Client: The target is UPF0235 protein A7E75_03995, from Desulfuromonadales.
Target sequence: MSGCLTPSDAGVLLDIHVQPRASRNELAGLQGDCLKLRLTSPPVEGAANKACREFIAKLLGVAKSRVTLVSGDKSRHKRLLIEGMTVEEVRSVLS
Starting binder, a 90-residue minibinder: ESAYEELVRLMNETKNLTPEQRELFEKGAEKARELEENKKSPEAERLYNEADSYFFELIRSFRGEPEVFQRVANIYLHLVVEWDEFKERQ

Predicted structure:
């Protein structure tokens, strides 16, 4: 899990890899340097961004506005900024 | 299987639920069902937000129980993705 979390001035950067067209929607856990999400959605540009932000915010118990997409808008590899949390706090929820 | 049906199944499979946790499962499942039945109505977004708030409480309640937490998280992901896809088609 530590490979997908990077401290930042504003909080924590989280790296996510999205697998589209999966058989079910699933938090698949750490895979290399990324948190893996499987989504049933087709691989449409931008399709997973809103769902990823909302999902991660819910898991961490923070407002959606504290979770922003900083890169990967049209990519399966996405990076989110989670404001006001530490790596340790995020790791304890996501691991 | 719908997010509502998944939540009911999980409730029935989970041992030692507190009365408060059972109520969260029941209310969350009820709102997910109402949303499924009323996706095209003006009330759909309100129903989604109500289901969403019960998922917030469920996720909080099970943070110390990894197996149940994982399953609640997967069901919530199902709800979010289906809602997002429905809104994109509108």
């Amino acid at each position: 899990m530590s490979g997908c979390l990077t401290p930042s001035d504003a909080g924590v950067l989280l790296d996510i890899h999205v697998q589209p067209r999966a058989s079910r929607n699933e938090l698949a856990g750490l895979q290399g340097d990324c948190l893996k999400l499987r989504l049933t959605s087709p691989p449409v540009e931008g399709a997973a961004n809103k769902a990823c932000r909302e999902f991660i915010a819910k898991l961490l118990g923070v407002a959606k506005s504290r979770v922003t997409l900083v890169s990967g808008d049209k990519s399966r590899h996405k990076r989110l900024l989670i404001e006001g949390m530490t790596v340790e706090e995020v790791r304890s929820v996501l691991s | 299987e719908s997010a509502y049906e998944e939540l009911v199944r999980l409730m029935n499979e989970t041992k030692n639920l507190t009365p408060e946790q059972r109520e969260l499962f029941e209310k969350g499942a009820e709102k997910a069902r109402e949303l499924e039945e009323n996706k095209k109505s003006p009330e759909a977004e309100r129903l989604y937000n109500e289901a969403d708030s019960y998922f917030f409480e469920l996720i909080r309640s099970f943070r110390g129980e990894p197996e149940v937490f994982q399953r609640v998280a997967n069901i919530y992901l199902h709800l979010v993705v289906e809602w997002d896809e429905f809104k994109e088609r509108q």
Both the complexes and the binding outcomes discussed here come from computer models, not from measurements.

Client: The first candidate carries Asn74→Lys/Val80→Lys, both on the binder's helix 4. In the baseline, Asn74 packs on the target's Glu26 and hydrogen-bonds to the backbone of its Leu27, while Val80 packs on target Ala51 and Glu54. What happens to binding?

Consultant: It likely goes down, and by a lot. The model no longer places either lysine with confidence, so there are no new contacts to read. Two long, charged chains may simply suit these spots poorly, though the pair can't be separated. The baseline stays as it is.

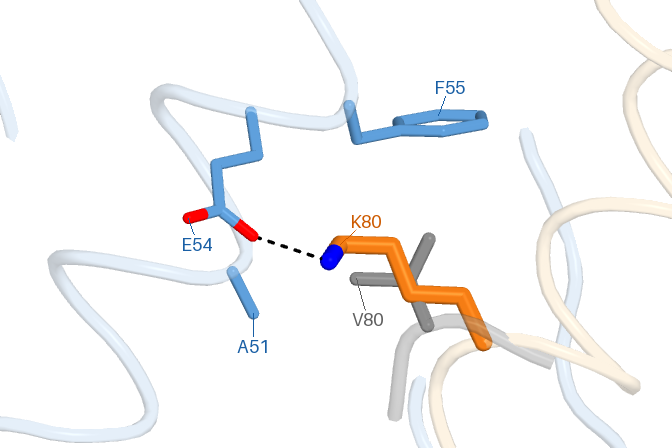
Val80→Lys in close-up, old side chain gray and new one orange, with the target's Ala51, Glu54 and Phe55 in blue. Dashes in these pictures mark polar contacts in a single prediction; the text goes by what most predictions agree on, which may be fewer bonds.

Client: Next, His78→Pro/Glu85→Phe, also on helix 4. His78 only grazes the target's Asn25. Glu85 hydrogen-bonds to target Ser41 and packs against it. True or false: relative to the baseline, this pair would favor binding.

Consultant: False; it is predicted to disfavor binding. Pro78 does pack on Asn25, and Phe85 keeps its packing on Ser41 but loses the hydrogen bond. Elsewhere, binder Tyr48 loses its hydrogen bond to target Glu54. Proline tends to disrupt helices, which may be the trouble, but Phe85 isn't tested alone here. The baseline is unchanged.

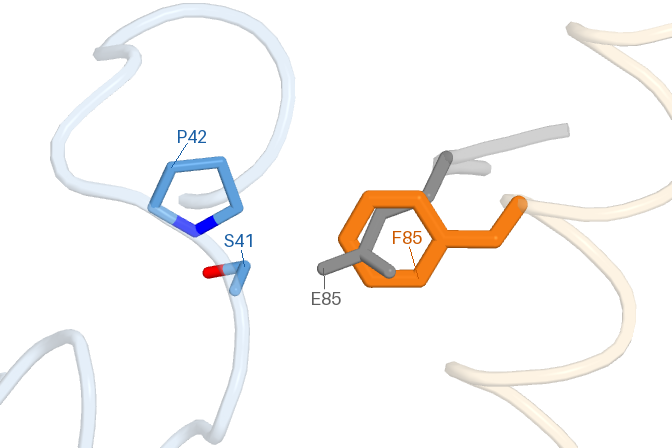
Glu85→Phe in close-up, with the target's Ser41 and Pro42.

Client: Now a single mutation, Leu77→Asp. Leu77 sits mid-helix 4 and packs on four target residues: Asn25, Glu26, Leu39 and Phe55. Does the change bring about stronger binding than the baseline's?

Consultant: No, binding is predicted to weaken greatly. Asp77 has no reliable modelled position. The likely reason is that a small, negatively charged side chain can't replace a greasy one beside Leu39 and Phe55, and Glu26 is negative too. Leu77 stays.

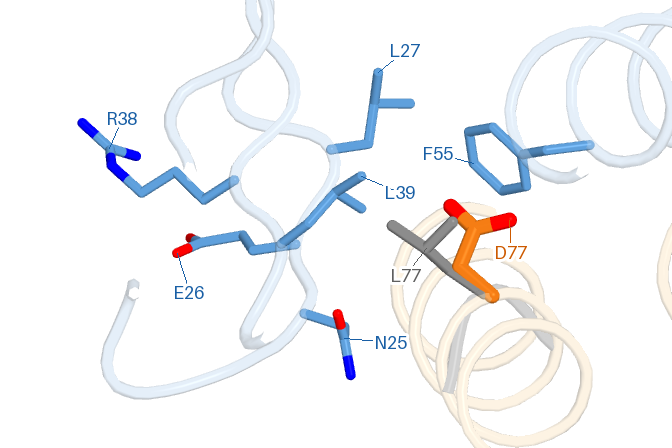
Leu77→Asp, the variant laid onto the earlier design's pose, with the target's Asn25, Glu26, Leu27, Arg38, Leu39 and Phe55.

Client: Then Phe55→Asp/Glu85→Ala. The binder's own Phe55, on helix 3, has no steady contact with the target; Glu85 has the Ser41 hydrogen bond and packing already described. What happens to binding in this candidate?

Consultant: It likely drops sharply. Asp55 still touches nothing steadily, and Ala85 loses Ser41 altogether, as its side chain can't hydrogen-bond. Binder Tyr76 also loses a hydrogen bond to target Glu54. The loss at Ser41 may contribute, but the contacts don't show what Asp55 does. Neither mutation is kept.

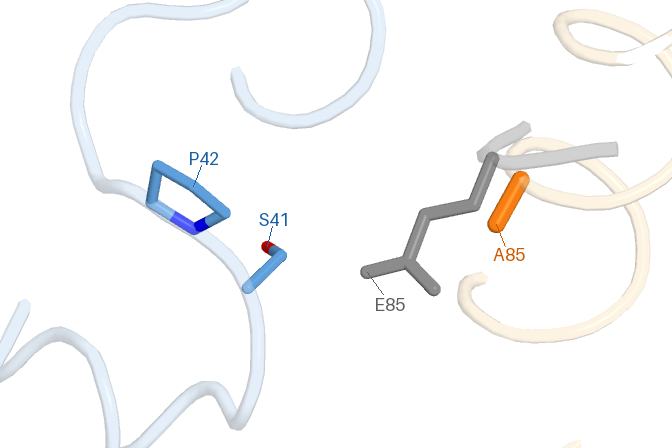
Glu85→Ala in close-up, with the target's Ser41 and Pro42.

Client: The next candidate is Glu57→Arg/Gln70→His. Glu57, on helix 3, has no steady target contact. Gln70, on helix 4, hydrogen-bonds to the backbone of target Leu27. True or false: this would favor binding over the baseline.

Consultant: False; the prediction is much weaker binding. Arg57 remains without a steady contact, while His70 merely brushes Leu27 and Ser95. Binder Glu88 gains packing on target Val44, evidently not enough to compensate. Losing the hydrogen bond to Leu27 is the plainest suspect, though Arg57 can't be cleared. The baseline holds.

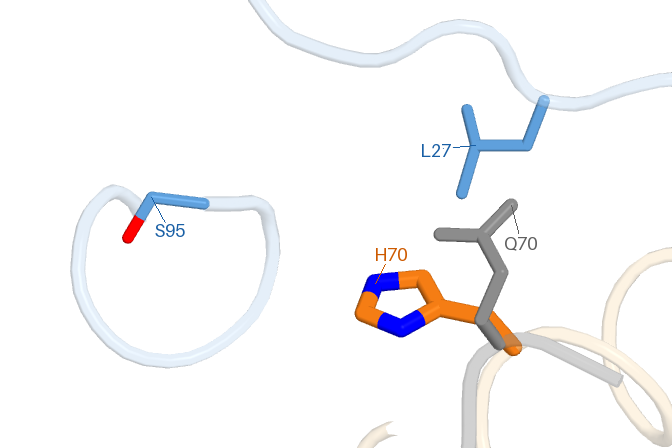
Gln70→His in close-up, with the target's Leu27 and Ser95.

Client: Phe56→Gly, alone, on helix 3. Phe56 packs on the target's Lys58 and Gly61. Does this mutation give stronger binding than the baseline?

Consultant: Yes, stronger binding is predicted, and Phe56→Gly joins the baseline. Gly56 has only a glancing contact with Lys58. Nearby, binder Asp52 adds a hydrogen bond from its backbone to Lys58, alongside its existing salt bridge there. Yet Ile59 stops packing on Lys58 and Tyr76 loses its hydrogen bond to Glu54, so the contacts don't clearly explain the gain.

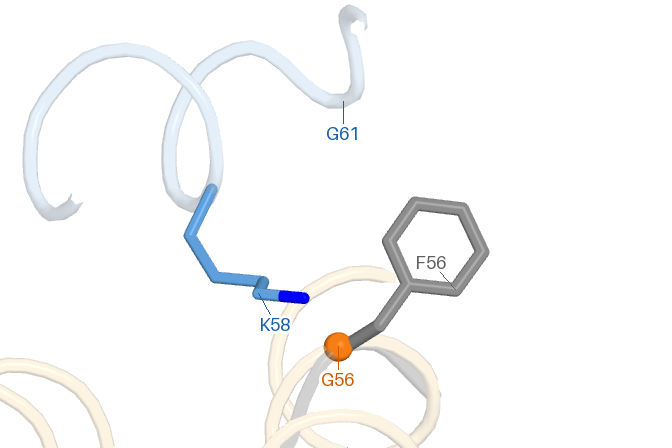
Phe56→Gly in close-up, with the target's Lys58 and Gly61.

Client: With Gly56 in place, consider Leu77→Ala. Leu77 still packs on target Asn25, Glu26, Leu39 and Phe55. What happens to binding?

Consultant: It likely goes down, again by a wide margin. Ala77 can't be placed confidently. Alanine is nonpolar like leucine but much smaller, so size seems to matter here as well as greasiness. Leu77 remains in the baseline.

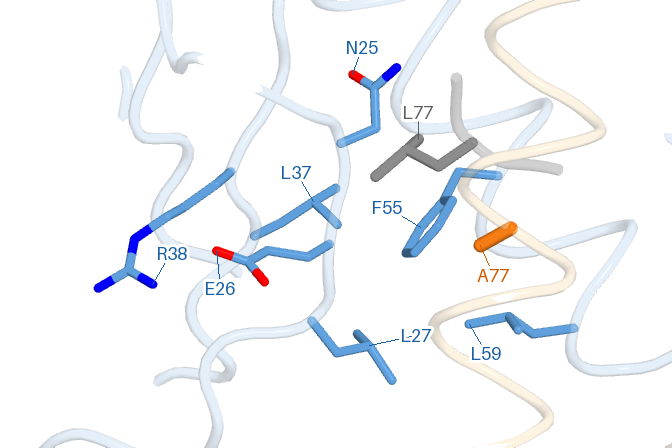
Leu77→Ala in close-up, with the target's Asn25, Glu26, Leu27, Leu37, Arg38, Phe55 and Leu59.

Client: Phe69→Trp/Val81→Thr, both on helix 4. Phe69 lightly touches the target's Leu59 and Val93; Val81 packs on its Asn25. True or false: the pair would favor binding relative to the baseline.

Consultant: False; binding is predicted to be about unaffected. Trp69 packs on Leu27 and Leu59, while Thr81 makes only light contact with Asn25, Leu39 and Ala51. Binder Arg63 also loses its hydrogen bond to the backbone of target Leu60. Gains and losses may roughly cancel. The baseline keeps Phe69 and Val81.

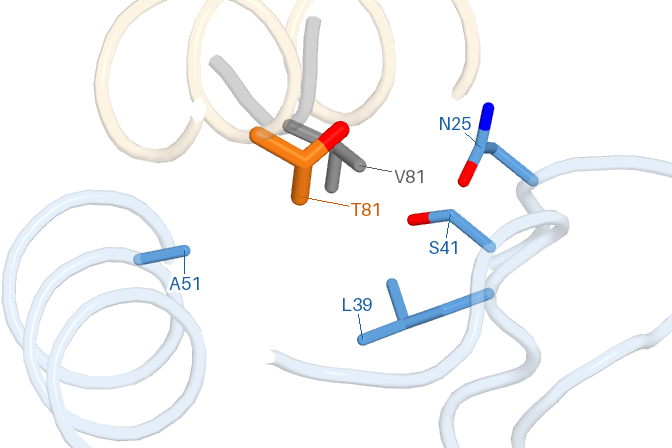
Val81→Thr in close-up, with the target's Asn25, Leu39, Ser41 and Ala51.

Client: Ala73→Ile/Asn74→His come next on helix 4. Ala73 packs on the target's Phe55; Asn74 packs on Glu26 and hydrogen-bonds to the backbone of Leu27. Does this candidate bind more strongly than the baseline?

Consultant: No, it is predicted to bind far more weakly. That is despite new contacts: Ile73 packs on Leu27 and Phe55, and His74 packs on Arg24 and Asn25 and hydrogen-bonds with Asn25. In exchange, His74 gives up Leu27's backbone, and binder Leu77 and Val80 lose their packing on Glu26 and Glu54. The larger side chains may displace good neighbors, but the size of the drop isn't fully explained. The baseline stands.

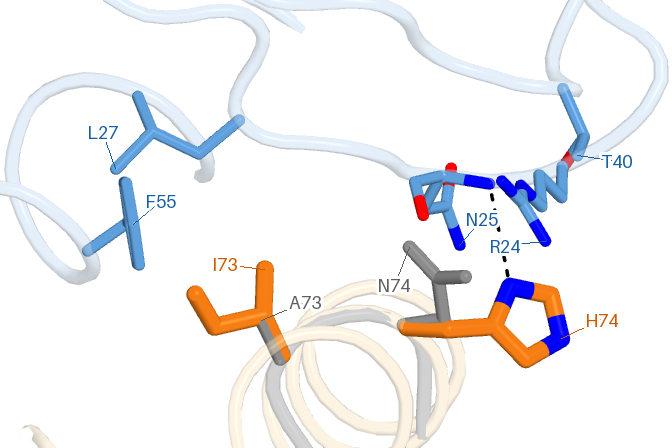
Ala73→Ile/Asn74→His, the old binder laid onto the new pose, with the target's Arg24, Asn25, Leu27, Thr40 and Phe55.

Client: On helix 3, Asp52→Tyr/Ile59→Thr. Asp52 forms a salt bridge and a backbone hydrogen bond with target Lys58, though it also sits near the like-charged Glu54. Ile59 packs on the target's Leu59. What happens to binding?

Consultant: It likely falls steeply. Tyr52 packs on Lys58 and Lys64, and Thr59 still packs on Leu59. An uncharged tyrosine can't form the salt bridge, which probably hurts, but the share owed to Thr59 is unknown. Asp52 and Ile59 stay.

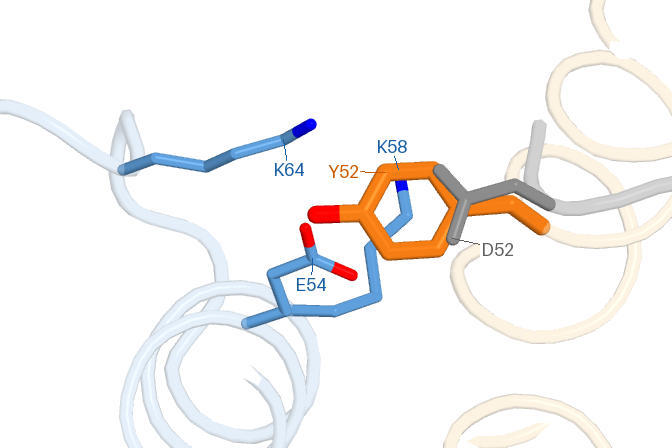
Asp52→Tyr in close-up, with the target's Glu54, Lys58 and Lys64.

Client: Tyr48→Trp/Tyr76→Phe changes two aromatics. Tyr48, on helix 3, hydrogen-bonds to and packs on the target's Glu54. Tyr76, on helix 4, packs on Phe55 and Lys58. True or false: this would favor binding.

Consultant: False; it would strongly disfavor binding, by the prediction. Trp48 loses steady contact with the target, whereas Phe76 keeps the packing of Tyr76. That points toward position 48, where the hydrogen bond to Glu54 is gone, without proving it. Neither mutation enters the baseline.

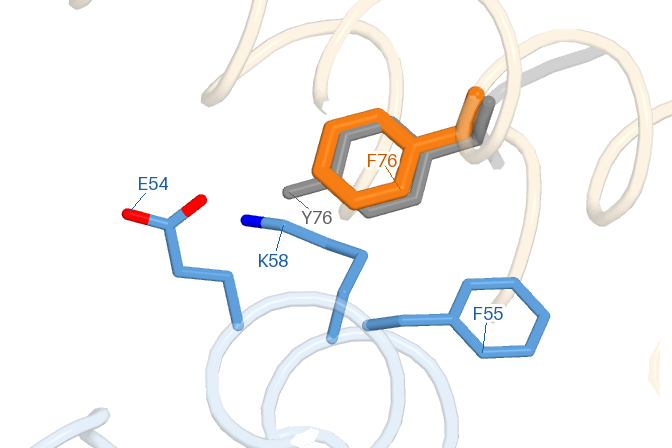
Tyr76→Phe in close-up, with the target's Glu54, Phe55 and Lys58.

Client: Ala73→Pro, by itself. Ala73 packs on the target's Phe55 from helix 4. Does it result in stronger binding than the baseline?

Consultant: No, binding is predicted to weaken greatly. Pro73 has no dependable modelled position. Proline tends to break or kink a helix, and helix 4 carries much of the interface, so the damage probably spreads beyond this residue. Ala73 stays.

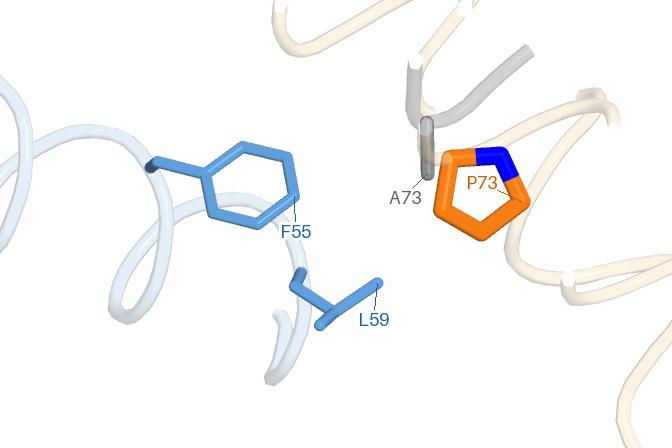
Ala73→Pro in close-up, with the target's Phe55 and Leu59.

Client: Asp52→Glu/Leu77→Phe keeps the charge at one position and the greasiness at the other. Asp52 pairs with target Lys58; Leu77 packs on Asn25, Glu26, Leu39 and Phe55. What happens to binding?

Consultant: It likely goes down, and far. Neither new side chain is placed confidently. Both are larger than what they replace, so poor fit is a reasonable guess, but the two effects can't be divided. The baseline is untouched.

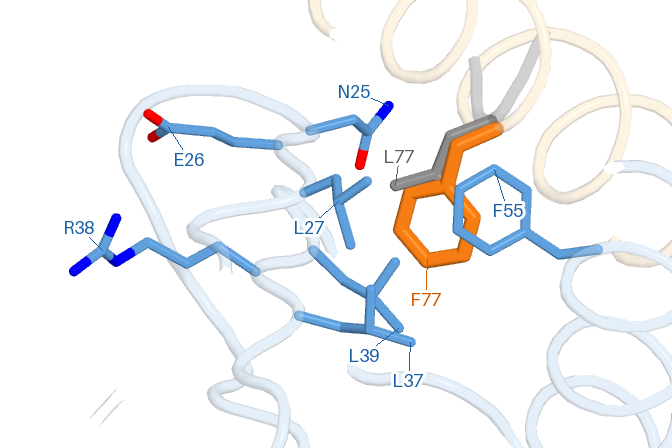
Leu77→Phe in close-up, with the target's Asn25, Glu26, Leu27, Leu37, Arg38, Leu39 and Phe55.

Client: Gln70→Glu/Asp84→Ile, on helix 4. Gln70 hydrogen-bonds to the backbone of target Leu27; Asp84 makes slight contact with Ala47, Lys50 and Ala51. True or false: the pair would favor binding over the baseline.

Consultant: False; it is predicted to disfavor binding. Ile84 packs properly on Ala47, Lys50 and Ala51, but Glu70 barely reaches Leu27. The lost hydrogen bond may outweigh the added packing, though the two aren't tested apart. The baseline keeps Gln70 and Asp84.

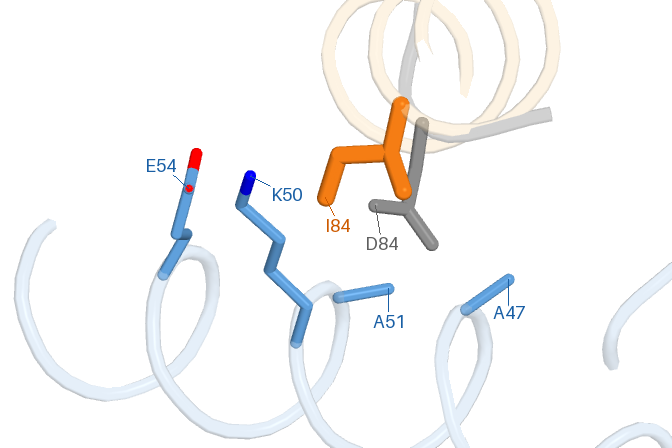
Asp84→Ile in close-up, with the target's Ala47, Lys50, Ala51 and Glu54.

Client: Asp84→His/Glu85→Phe, neighbors on helix 4. Asp84 has those slight contacts, and Glu85 hydrogen-bonds to and packs on target Ser41. Does this candidate bind more strongly than the baseline?

Consultant: Yes, stronger binding is predicted, and both mutations are carried forward. His84 packs on Ala47, Lys50, Ala51 and Glu54 and hydrogen-bonds to Glu54. Phe85 packs on Ser41, Val44, Ala47 and Ala48. Binder His78 and Glu88 also gain hydrogen bonds, to Asn25 and to the backbone of Ala47. Broader packing likely helps, but the credit belongs to the pair.

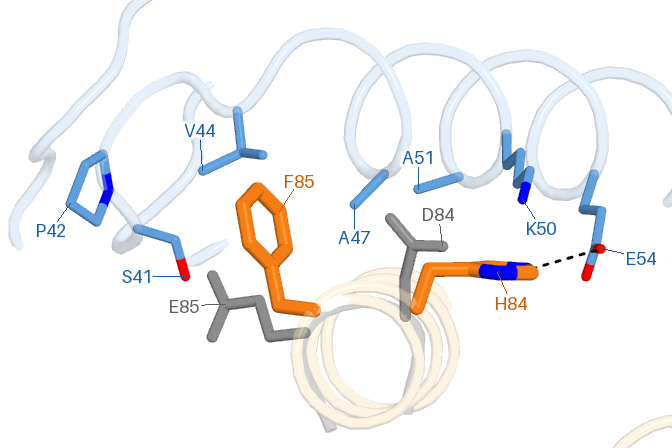
Asp84→His/Glu85→Phe in close-up, with the target's Ser41, Pro42, Val44, Ala47, Lys50, Ala51 and Glu54.

Client: From that baseline, Phe69→Leu/Glu88→Asn. Phe69 touches target Leu59 and Val93 lightly; Glu88 packs on Val44 and Ala47 and hydrogen-bonds to Ala47's backbone. What happens to binding?

Consultant: It likely stays about where it is. Leu69 has no steady contact, and Asn88 packs only on Ala47, without the hydrogen bond. These contacts may contribute little at the edge of the interface. The baseline is retained.

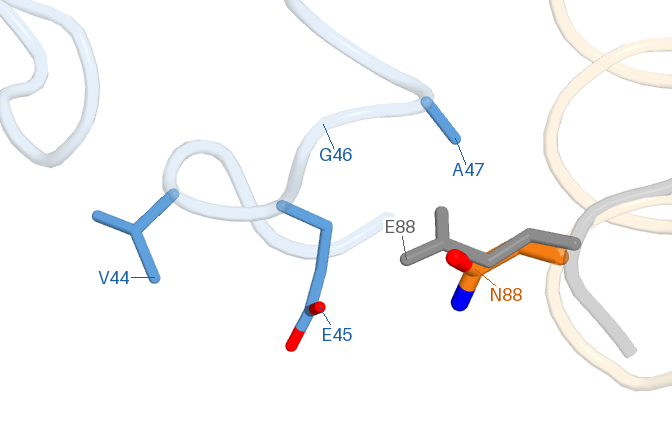
Glu88→Asn in close-up, with the target's Val44, Glu45, Gly46 and Ala47.

Client: Which design does that leave as the overall best?

Consultant: The one with Phe56→Gly, Asp84→His and Glu85→Phe, predicted to bind far better than the start.
Final binder sequence: ESAYEELVRLMNETKNLTPEQRELFEKGAEKARELEENKKSPEAERLYNEADSYFGELIRSFRGEPEVFQRVANIYLHLVVEWHFFKERQ

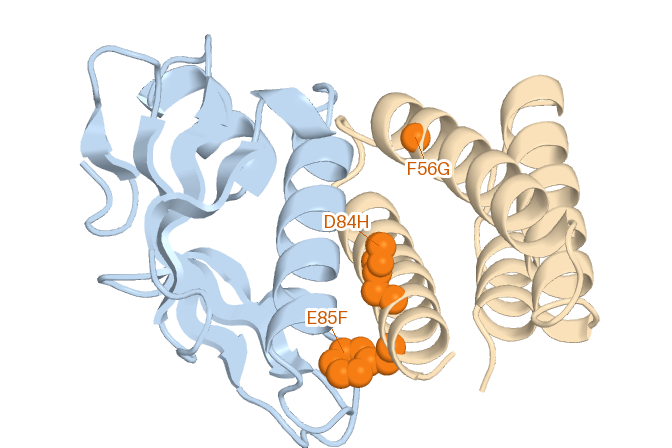
The whole final complex, target pale blue and binder pale orange, with the side chains that differ from the start as orange spheres.

Client: What, then, does this target want from a binder?

Consultant: The predictions favor a helix that lays a leucine at 77 against Asn25, Glu26, Leu39 and Phe55. Aspartate and alanine each fail there alone, and phenylalanine fails in company. Position 73 favors a small alanine against Phe55; proline is poor there, and isoleucine fares badly alongside His74. Polar Gln70 and Asn74 appear worth keeping for their hydrogen bonds to Leu27's backbone, and Asp52 for its salt bridge with Lys58, although every change at those three positions came with another. The same caution applies to Tyr48 and its hydrogen bond to Glu54.

At the far end of helix 4, His84 and Phe85 together suit the surface formed by Ser41, Val44, Ala47, Lys50, Ala51 and Glu54. Phe85 did not help when paired with Pro78, so its value alone is unsettled. Position 56 favors glycine over phenylalanine, for reasons the contacts leave open. Positions 69, 81 and 88 look tolerant in the combinations tried. What to avoid is proline within helix 4, charge or lost bulk at 77, and trading a hydrogen bond to the target for packing without checking the whole interface.